# Design review: a minibinder against the SpoIIAA-like protein of Pontibacter

Target sequence: MQLYFQNSFVKLSYDKDQKLGKAEWRGHLQGAELREAYLLCHDMINRFSLTRWLADDRLMGVISPADLKWSLEVHVPQMAKSSLKRLARIPSKFEHNREAVDTMINRGYTFDQPLELKDFENEHDAMQWLLETPKSIAPQHQLIHLR

Starting binder: MLTLEEVKKIVEKEVKEYKIKKKVKVKPIVERDDDDDPNAFIITVFSSTSEMAKLFLDIQKSLDDDDDSEISLITYKE

A model of the two together, with the target as the first chain:
């Protein structure tokens, strides 16, 4: 994994050979802190044509209603229309974060190009799924994801 | 292939423009990444703002014209 961007709220890293991006979140991001970090995720995905994404949300705090609205209008379409094929989430320990991100995921399913998304409790299991061939698990997960 | 001094000049130019436009304090430190990649550089920034995405993207754009340079940005708000 190569570092791309790091501040006090997020660490973005990538692996060009695996076409893998990783975002490790912490704290309560709001306004420009959140929106700029999400835009950098999209830039990294485009720059390296990433197909696999690990979102480590465990320490990510609440997303405000205003930031959720922006995320639904800007971030979710960007991720859904990107080169990504698989997104593994390690959900936040904070319920209101999980609810906000669940809303973003449900919005993402309205797009024609389905992104496979699964939740995991740890990085090891997430990475195993991200690096598997899609054929071994894809038929059950490529159809409509209702999450 | 860019040298460390060439990368420093590009970073200093973009930081100067960013400081003027945003009226913020920004202090960059540019180093080679020691992980055996001669094209890899680490930019550490101490700044009065957490809004560093445009600066990073402007640096990336300036470097893309000349080389395969791979940069990372680490930022600390002070």
């Amino acid at each position: 994994m190569q570092l791309y961007f790091q501040n006090s709220f997020v660490k973005l890293s990538y692996d060009k050979d695996q076409k893998l991006g990783k975002a490790e979140w912490r704290g309560h991001l709001q306004g420009a802190e959140l929106r700029e970090a999400y835009l950098l995720c999209h830039d990294m995905i485009n720059r390296f044509s990433l197909t696999r994404w690990l979102a480590d949300d465990r320490l990510m705090g609440v997303i405000s209603p205003a930031d959720l609205k922006w995320s639904l209008e800007v971030h979710v379409p960007q991720m859904a229309k990107s080169s990504l094929k698989r997104l593994a989430r390690i959900p936040s320990k904070f319920e209101h974060n999980r609810e906000a991100v669940d809303t973003m995921i449900n919005r993402g399913y309205t797009f024609d190009q389905p992104l496979e998304l699964k939740d995991f409790e740890n990085e090891h299991d997430a990475m195993q799924w991200l690096l598997e061939t899609p054929k071994s698990i894809a038929p059950q997960h490529q159809l409509i994801h209702l999450r | 292939m860019l040298t460390l001094e060439e990368v420093k000049k590009i970073v200093e130019k973009e930081v100067k423009e960013y400081k003027i436009k945003k009226k913020v304090k920004v202090k960059p430190i540019v180093e080679r990444d020691d992980d055996d990649d001669p094209n890899a550089f680490i930019i550490t920034v101490f700044s009065s703002t957490s809004e560093m995405a445009k600066l990073f993207l402007d640096i990336q754009k300036s470097l893309d014209d000349d080389d395969d340079s791979e940069i990372s940005l680490i930022t600390y708000k002070e």

All structures, and every verdict on binding, were computed rather than measured.

## Step 1: F56→L

Variant F56→L showed a large predicted loss in affinity. In the starting binder, F56 on helix 2 rested against the target's aromatic Y4 and F5. With leucine, the binder could not be placed reliably on the target. Leucine is also hydrophobic, so the flat ring may have been what mattered. The starting binder remained the parent sequence, the base for the next change.

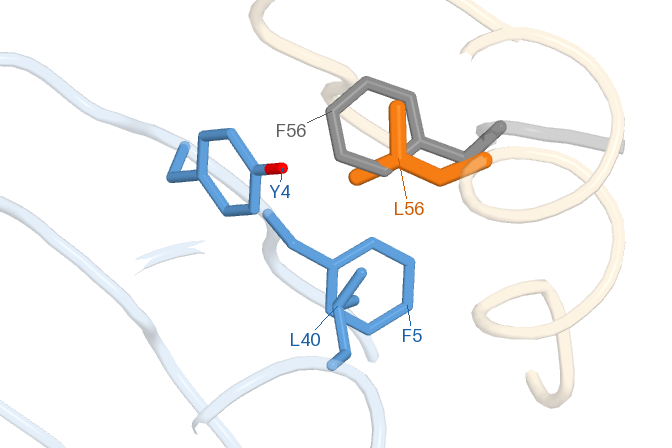
F56→L, with the old side chain in gray, the new one in orange and target residues Y4, F5 and L40 in blue. These views use one predicted model apiece and draw its polar contacts as dashes; a bond that most other predictions lack is treated as absent in the text.

## Step 2: Q60→S

For the Q60→S variant, the computed strength of binding shrank sharply. Q60, on binder helix 2, had hydrogen-bonded to target Y4 and lain against target R47, whereas serine only grazed R47. It was probably too short to fill the space beside these residues, and the change was dropped.

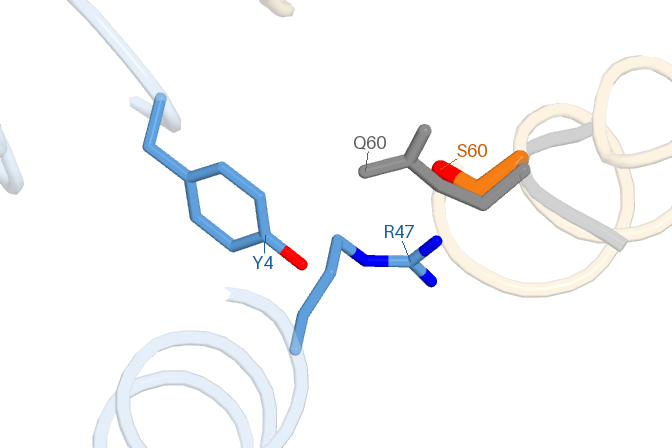
Q60→S beside target residues Y4 and R47.

## Step 3: S50→R

The S50→R form was predicted to perform far worse than the parent sequence. S50, in a binder loop, had only marginal contact with target E33 and E36. Although arginine might seem a good partner for these glutamates, no dependable model of the complex emerged. The loop may have lacked room for so long a side chain. Serine stayed.

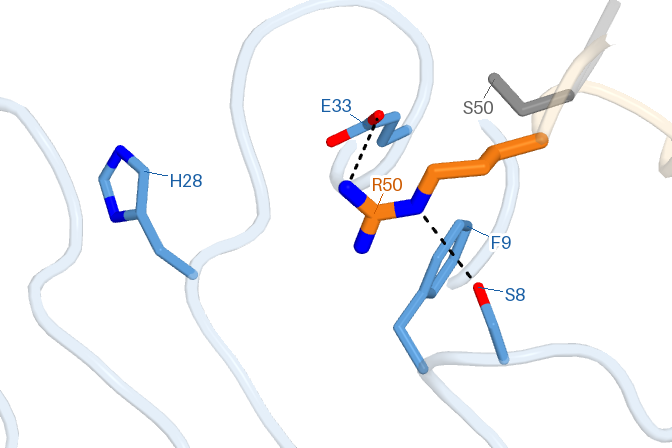
S50→R with target residues S8, F9, H28 and E33.

## Step 4: E51→N

When E51→N was modeled, it appeared to enhance binding. E51, in the same binder loop, had leaned on target A32 and E36, bringing two negative charges together. The neutral asparagine hydrogen-bonded to E36 instead and settled against target F9 and E33. Trading repulsion for a hydrogen bond plausibly explained the gain.

Neighboring binder residues adjusted too: S50 gained a hydrogen bond to target S8, K54 met target E36, and A53 exchanged its contact with target L40 for one with F5. The change was carried forward.

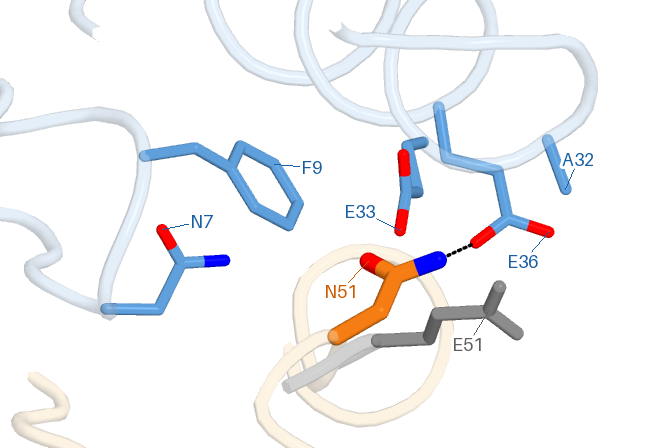
E51→N, with the old binder laid onto the new pose, among target residues N7, F9, A32, E33 and E36.

## Step 5: S72→G/L73→M/T75→V

Against the parent sequence, S72→G/L73→M/T75→V won on predicted binding. All three positions lay in binder strand 3, which paired through its backbone with target Y4 and Q6. Glycine gave up most of serine's contact with target L3 and Y4. M73 kept leucine's backbone hydrogen bonds and its contact with target F5. V75 held on to target Q6 and N7 and added F5, which threonine had not engaged in this parent.

A more hydrophobic surface around F5 may have helped, but no change was tested alone. Elsewhere, binder D33 gained a hydrogen bond to target Q2, binder S50 reached target F9, and binder L57 left target L39. All three changes were kept.

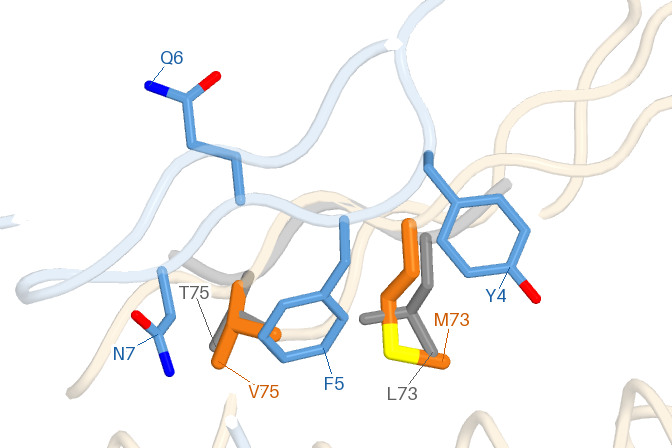
L73→M and T75→V alongside target residues Y4, F5, Q6 and N7.

## Step 6: Q60→W/E70→I/M73→Y

Q60→W/E70→I/M73→Y yielded a binder expected to grip the target far less firmly than the parent sequence. Tryptophan still lay against target Y4 and R47 but lost the hydrogen bond to Y4. In binder strand 3, E70 had made a salt bridge with target K16 and a hydrogen bond to target Y14; isoleucine could make neither and touched target Q2 instead. Y73 reproduced methionine's contacts.

Binder D33 and S50 also lost their hydrogen bonds to target Q2 and S8. Missing polar bonds or crowding by two large rings could have caused the drop, and the set was discarded.

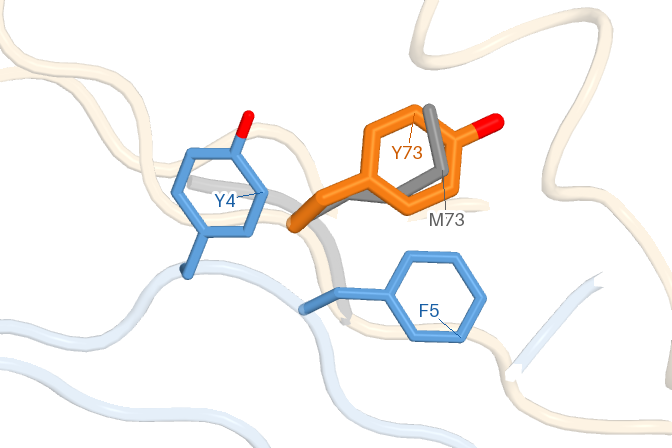
M73→Y next to target residues Y4 and F5.

## Step 7: F56→V

Variant F56→V, assessed against the target, gave a loss in computed affinity. The helix 2 phenylalanine had contacted target Y4, F5 and L40, while the shorter valine reached only the last two. As with leucine, an aliphatic side chain seemed a poor substitute for a ring, and valine was not adopted.

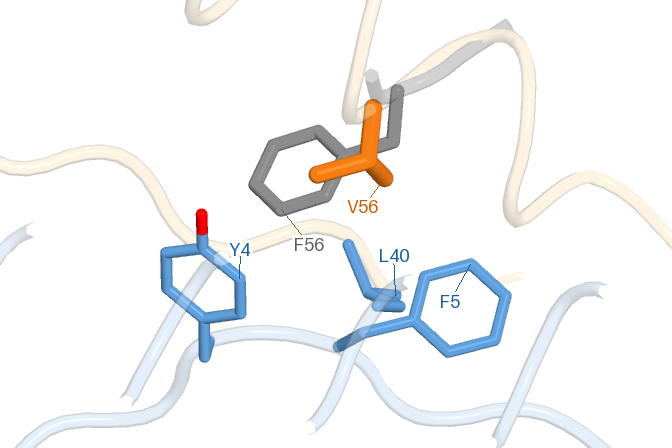
F56→V facing target residues Y4, F5 and L40.

## Step 8: S50→D

For the S50→D variant, predicted binding strength held about level. Aspartate preserved the binder loop's hydrogen bonds to target N7 and S8 and added one to the S8 backbone, but lost touch with target F9. Binder N51 also lost its contact with F9 and its hydrogen bond to target E36. Gains and losses may have canceled, and the parent sequence stood.

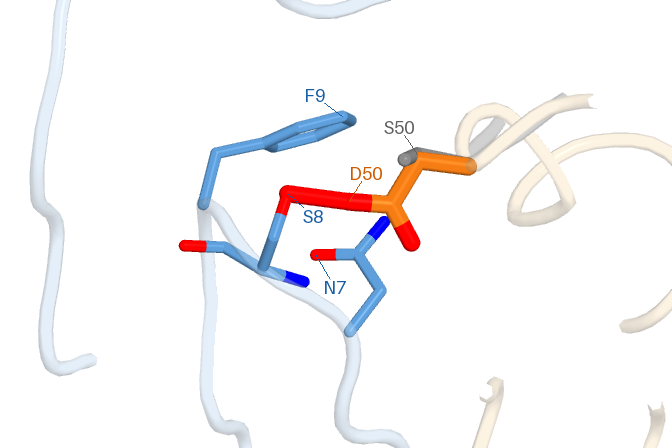
S50→D at target residues N7, S8 and F9.

## Step 9: I74→V

The I74→V form performed on a par with the parent sequence in the predictions. I74, in binder strand 3, had rested on target L3, while valine, one carbon smaller, only skimmed target L3 and Q6. Close packing here apparently contributed little. Isoleucine was retained.

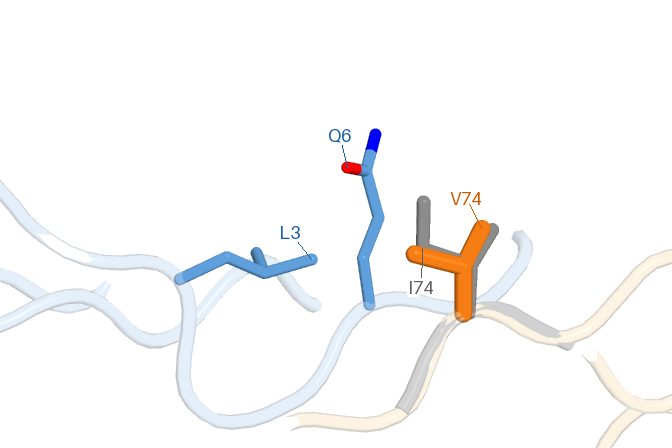
I74→V near target residues L3 and Q6.

## Step 10: D33→E

Modeling D33→E appeared to leave binding unaffected. The aspartate, in a binder loop, had hydrogen-bonded to target Q2. The longer glutamate kept the charge but hardly engaged Q2, and binder L57 regained contact with target L39. The bond to Q2 seemed dispensable, and the change was not taken up.

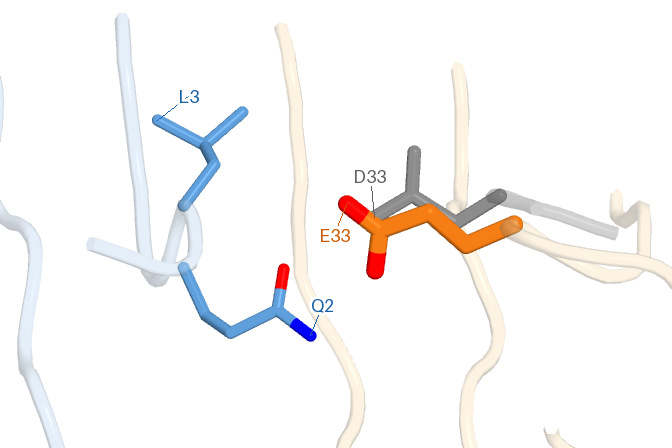
D33→E near target residues Q2 and L3.

## Step 11: F56→H

Against the parent sequence, F56→H came out ahead on computed binding. Histidine kept the helix 2 contacts with target Y4, F5 and L40 and added a hydrogen bond to the Y4 backbone. It probably suited the site by combining a flat ring, which leucine and valine lacked, with a polar nitrogen able to satisfy the edge of the target strand.

Target R47 lost its salt bridge with binder D64 and formed hydrogen bonds with binder Q60, while binder E70 settled against target Y14. H56 joined the parent sequence.

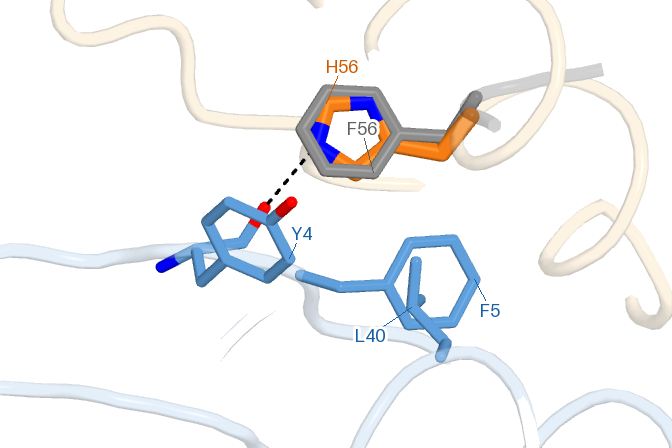
F56→H facing target residues Y4, F5 and L40.

## Step 12: A40→L/S50→D/K54→L

A40→L/S50→D/K54→L yielded a binder predicted to grip about as firmly as the parent sequence. In binder strand 2, A40 had no lasting target contact, and leucine merely brushed target Q2 and Y14. D50 maintained the loop's hold on target N7, S8 and F9. On helix 2, L54 lay against target E36 as lysine had, suggesting that a positive charge was not essential there.

Binder D64 and E70 gained salt bridges with target R47, while binder Q60 lost some contact with target Y4 and R47. None of the changes was kept.

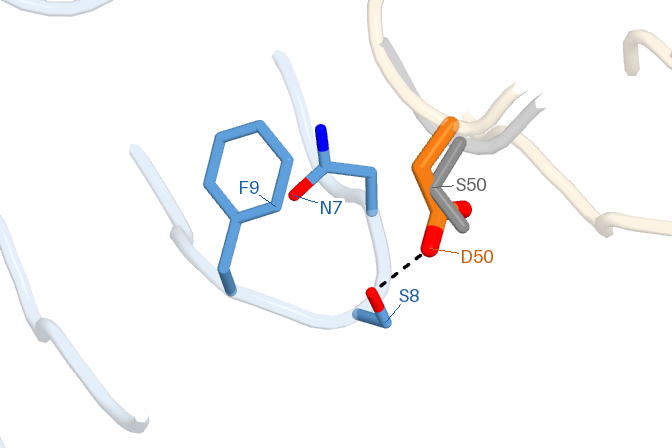
S50→D with target residues N7, S8 and F9.

## Step 13: Q60→L

Variant Q60→L showed essentially no change in predicted affinity. Leucine gave up glutamine's hydrogen bonds to target Y4 and R47 but still pressed against both. Along helix 2, binder L57 gained contact with target L39, and binder H56 lost its packing against Y4. Taken with the serine result, this suggested that filling the space mattered more than hydrogen bonding. Glutamine stayed.

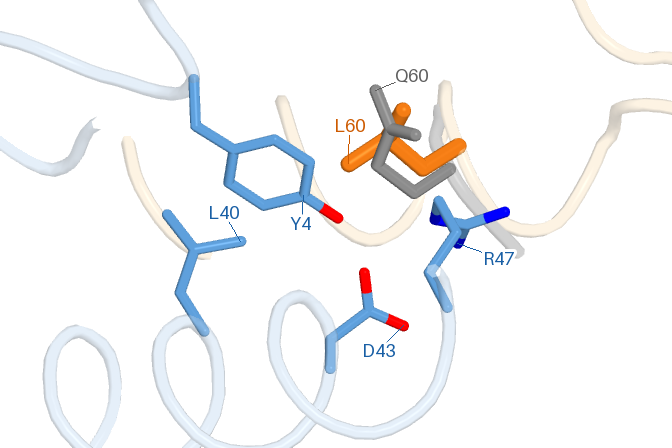
Q60→L among target residues Y4, L40, D43 and R47.

## Step 14: I43→V

For the I43→V variant, modeled binding strength fell steeply. Neither residue, in binder strand 2, made sustained contact with the target. Binder Q60 lost its hydrogen bonds to target R47 and its packing against target Y4, while binder A53 and D64 gained contacts with target L40 and R47, respectively.

These shifts did not readily explain so large a drop. Isoleucine may have supported the binder's own fold, and it was retained.

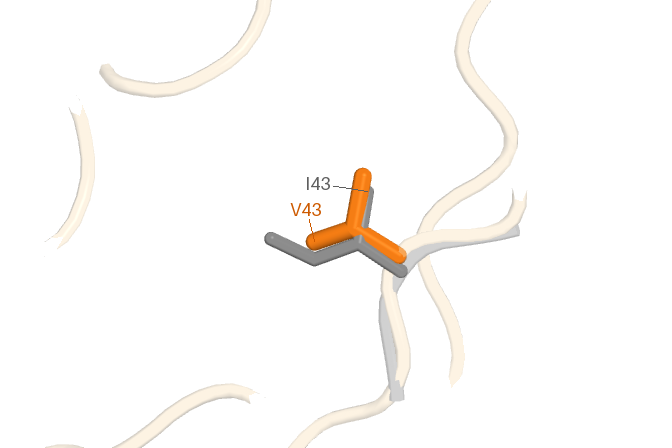
I43→V, with no target residue close enough to be drawn.

## Step 15: S50→D

The S50→D form, now in a binder carrying H56, was computed to perform on a par with the parent sequence. Aspartate again traded contact with target F9 for closer contact with target N7 and S8, including a hydrogen bond to the S8 backbone. This loop position seemed to accept either small polar residue, and serine remained.

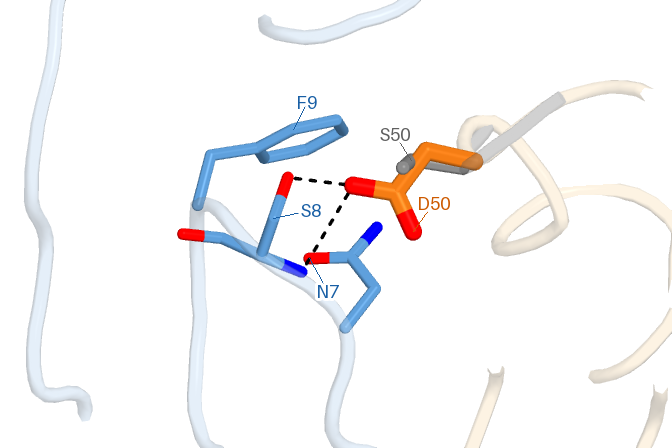
S50→D beside target residues N7, S8 and F9.

## Step 16: S50→D/M52→L/Q60→L

In the model, S50→D/M52→L/Q60→L appeared to leave binding much as it was. D50 bonded to target N7 and S8, and L60 lay against target Y4 and R47 without hydrogen bonds, as each had alone. In the binder loop, L52 took over methionine's contact with target F5, suggesting that either hydrophobic side chain could serve. The set was not carried forward.

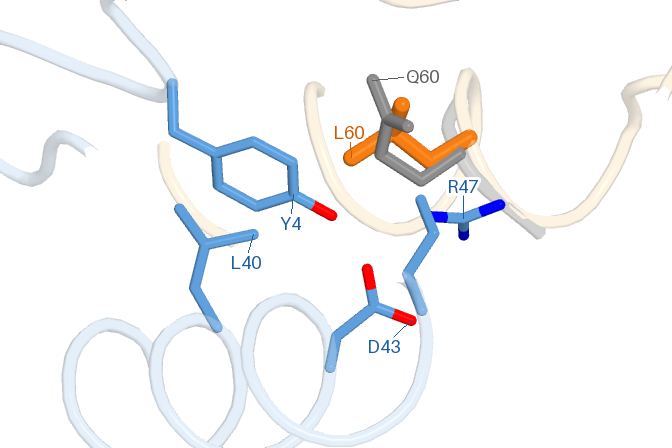
Q60→L with target residues Y4, L40, D43 and R47.

## Step 17: K54→R/E70→D/M73→I

Against the parent sequence, K54→R/E70→D/M73→I lost on predicted binding. On helix 2, arginine kept little of lysine's contact with target E36. On strand 3, D70 retained the salt bridge with target K16 and contact with target F48, but no longer reached target Y14. I73 preserved the strand pairing and the contact with target F5.

Aspartate's shorter reach was a plausible cause, though the changes were not separated and binder Q60 also lost some contact with target Y4 and R47. All three were set aside.

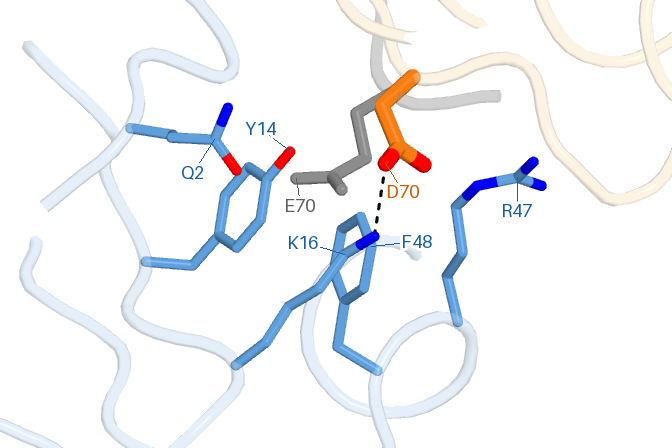
E70→D among target residues Q2, Y14, K16, R47 and F48.

## Step 18: A53→G

A53→G yielded a binder expected to hold the target less firmly than the parent sequence. Alanine, at the start of binder helix 2, had nestled against target F5 and E36; glycine scarcely met them. Binder Q60 also lost its hydrogen bonds to target R47. Removing the methyl group probably left a gap and loosened the helix, outweighing new contacts from binder S50, N51 and K54. Alanine was kept.

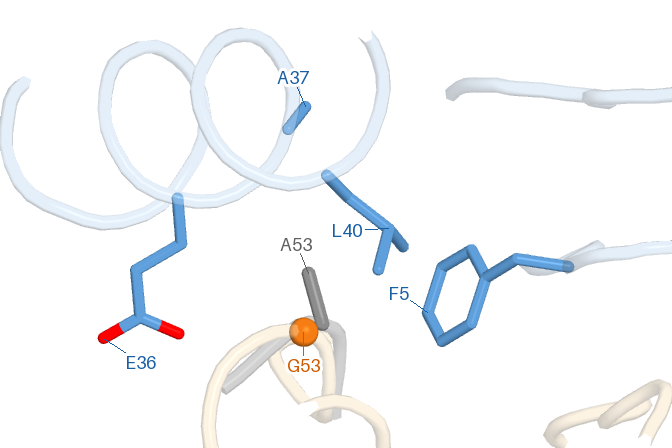
A53→G near target residues F5, E36, A37 and L40.

## The final design: E51→N/F56→H/S72→G/L73→M/T75→V

The best design was the one reached in step 11. It was predicted to bind far better than the starting binder, and its interface was modeled with confidence.

Final sequence: MLTLEEVKKIVEKEVKEYKIKKKVKVKPIVERDDDDDPNAFIITVFSSTSNMAKLHLDIQKSLDDDDDSEIGMIVYKE

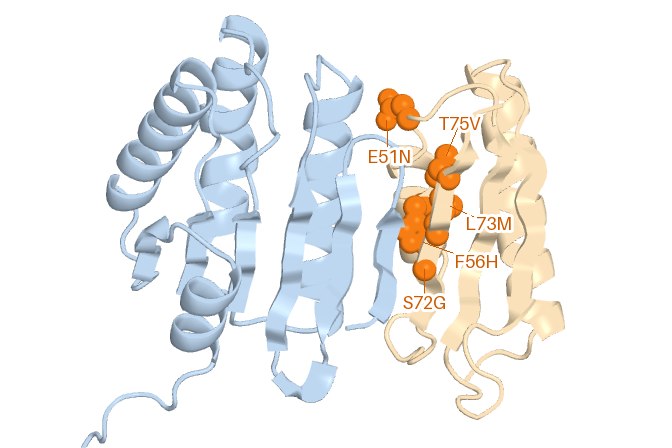
The whole final complex, with the target in pale blue, the binder in pale orange and side chains that differ from the start as orange spheres.

## What this target wants from a binder

The predictions favored a binder strand paired with the backbone of target Y4 and Q6, with hydrophobic side chains at binder positions 52, 53, 73 and 75 gathered around target F5. At binder position 56 they favored a ring, best of all histidine with its hydrogen bond to the target backbone. Position 60 needed enough length to meet target Y4 and R47, which glutamine and leucine both supplied.

Around this center, the preferred binder residues were a small polar one at 50 for target N7 and S8, a neutral hydrogen-bonding one at 51 for target E36, and probably glutamate at 70 to reach both target Y14 and K16.

The predictions argued against a negative charge at binder position 51, arginine at 50, glycine at 53, leucine or valine at 56, and serine at 60. They also favored leaving binder I43 intact, even though it lay outside the interface.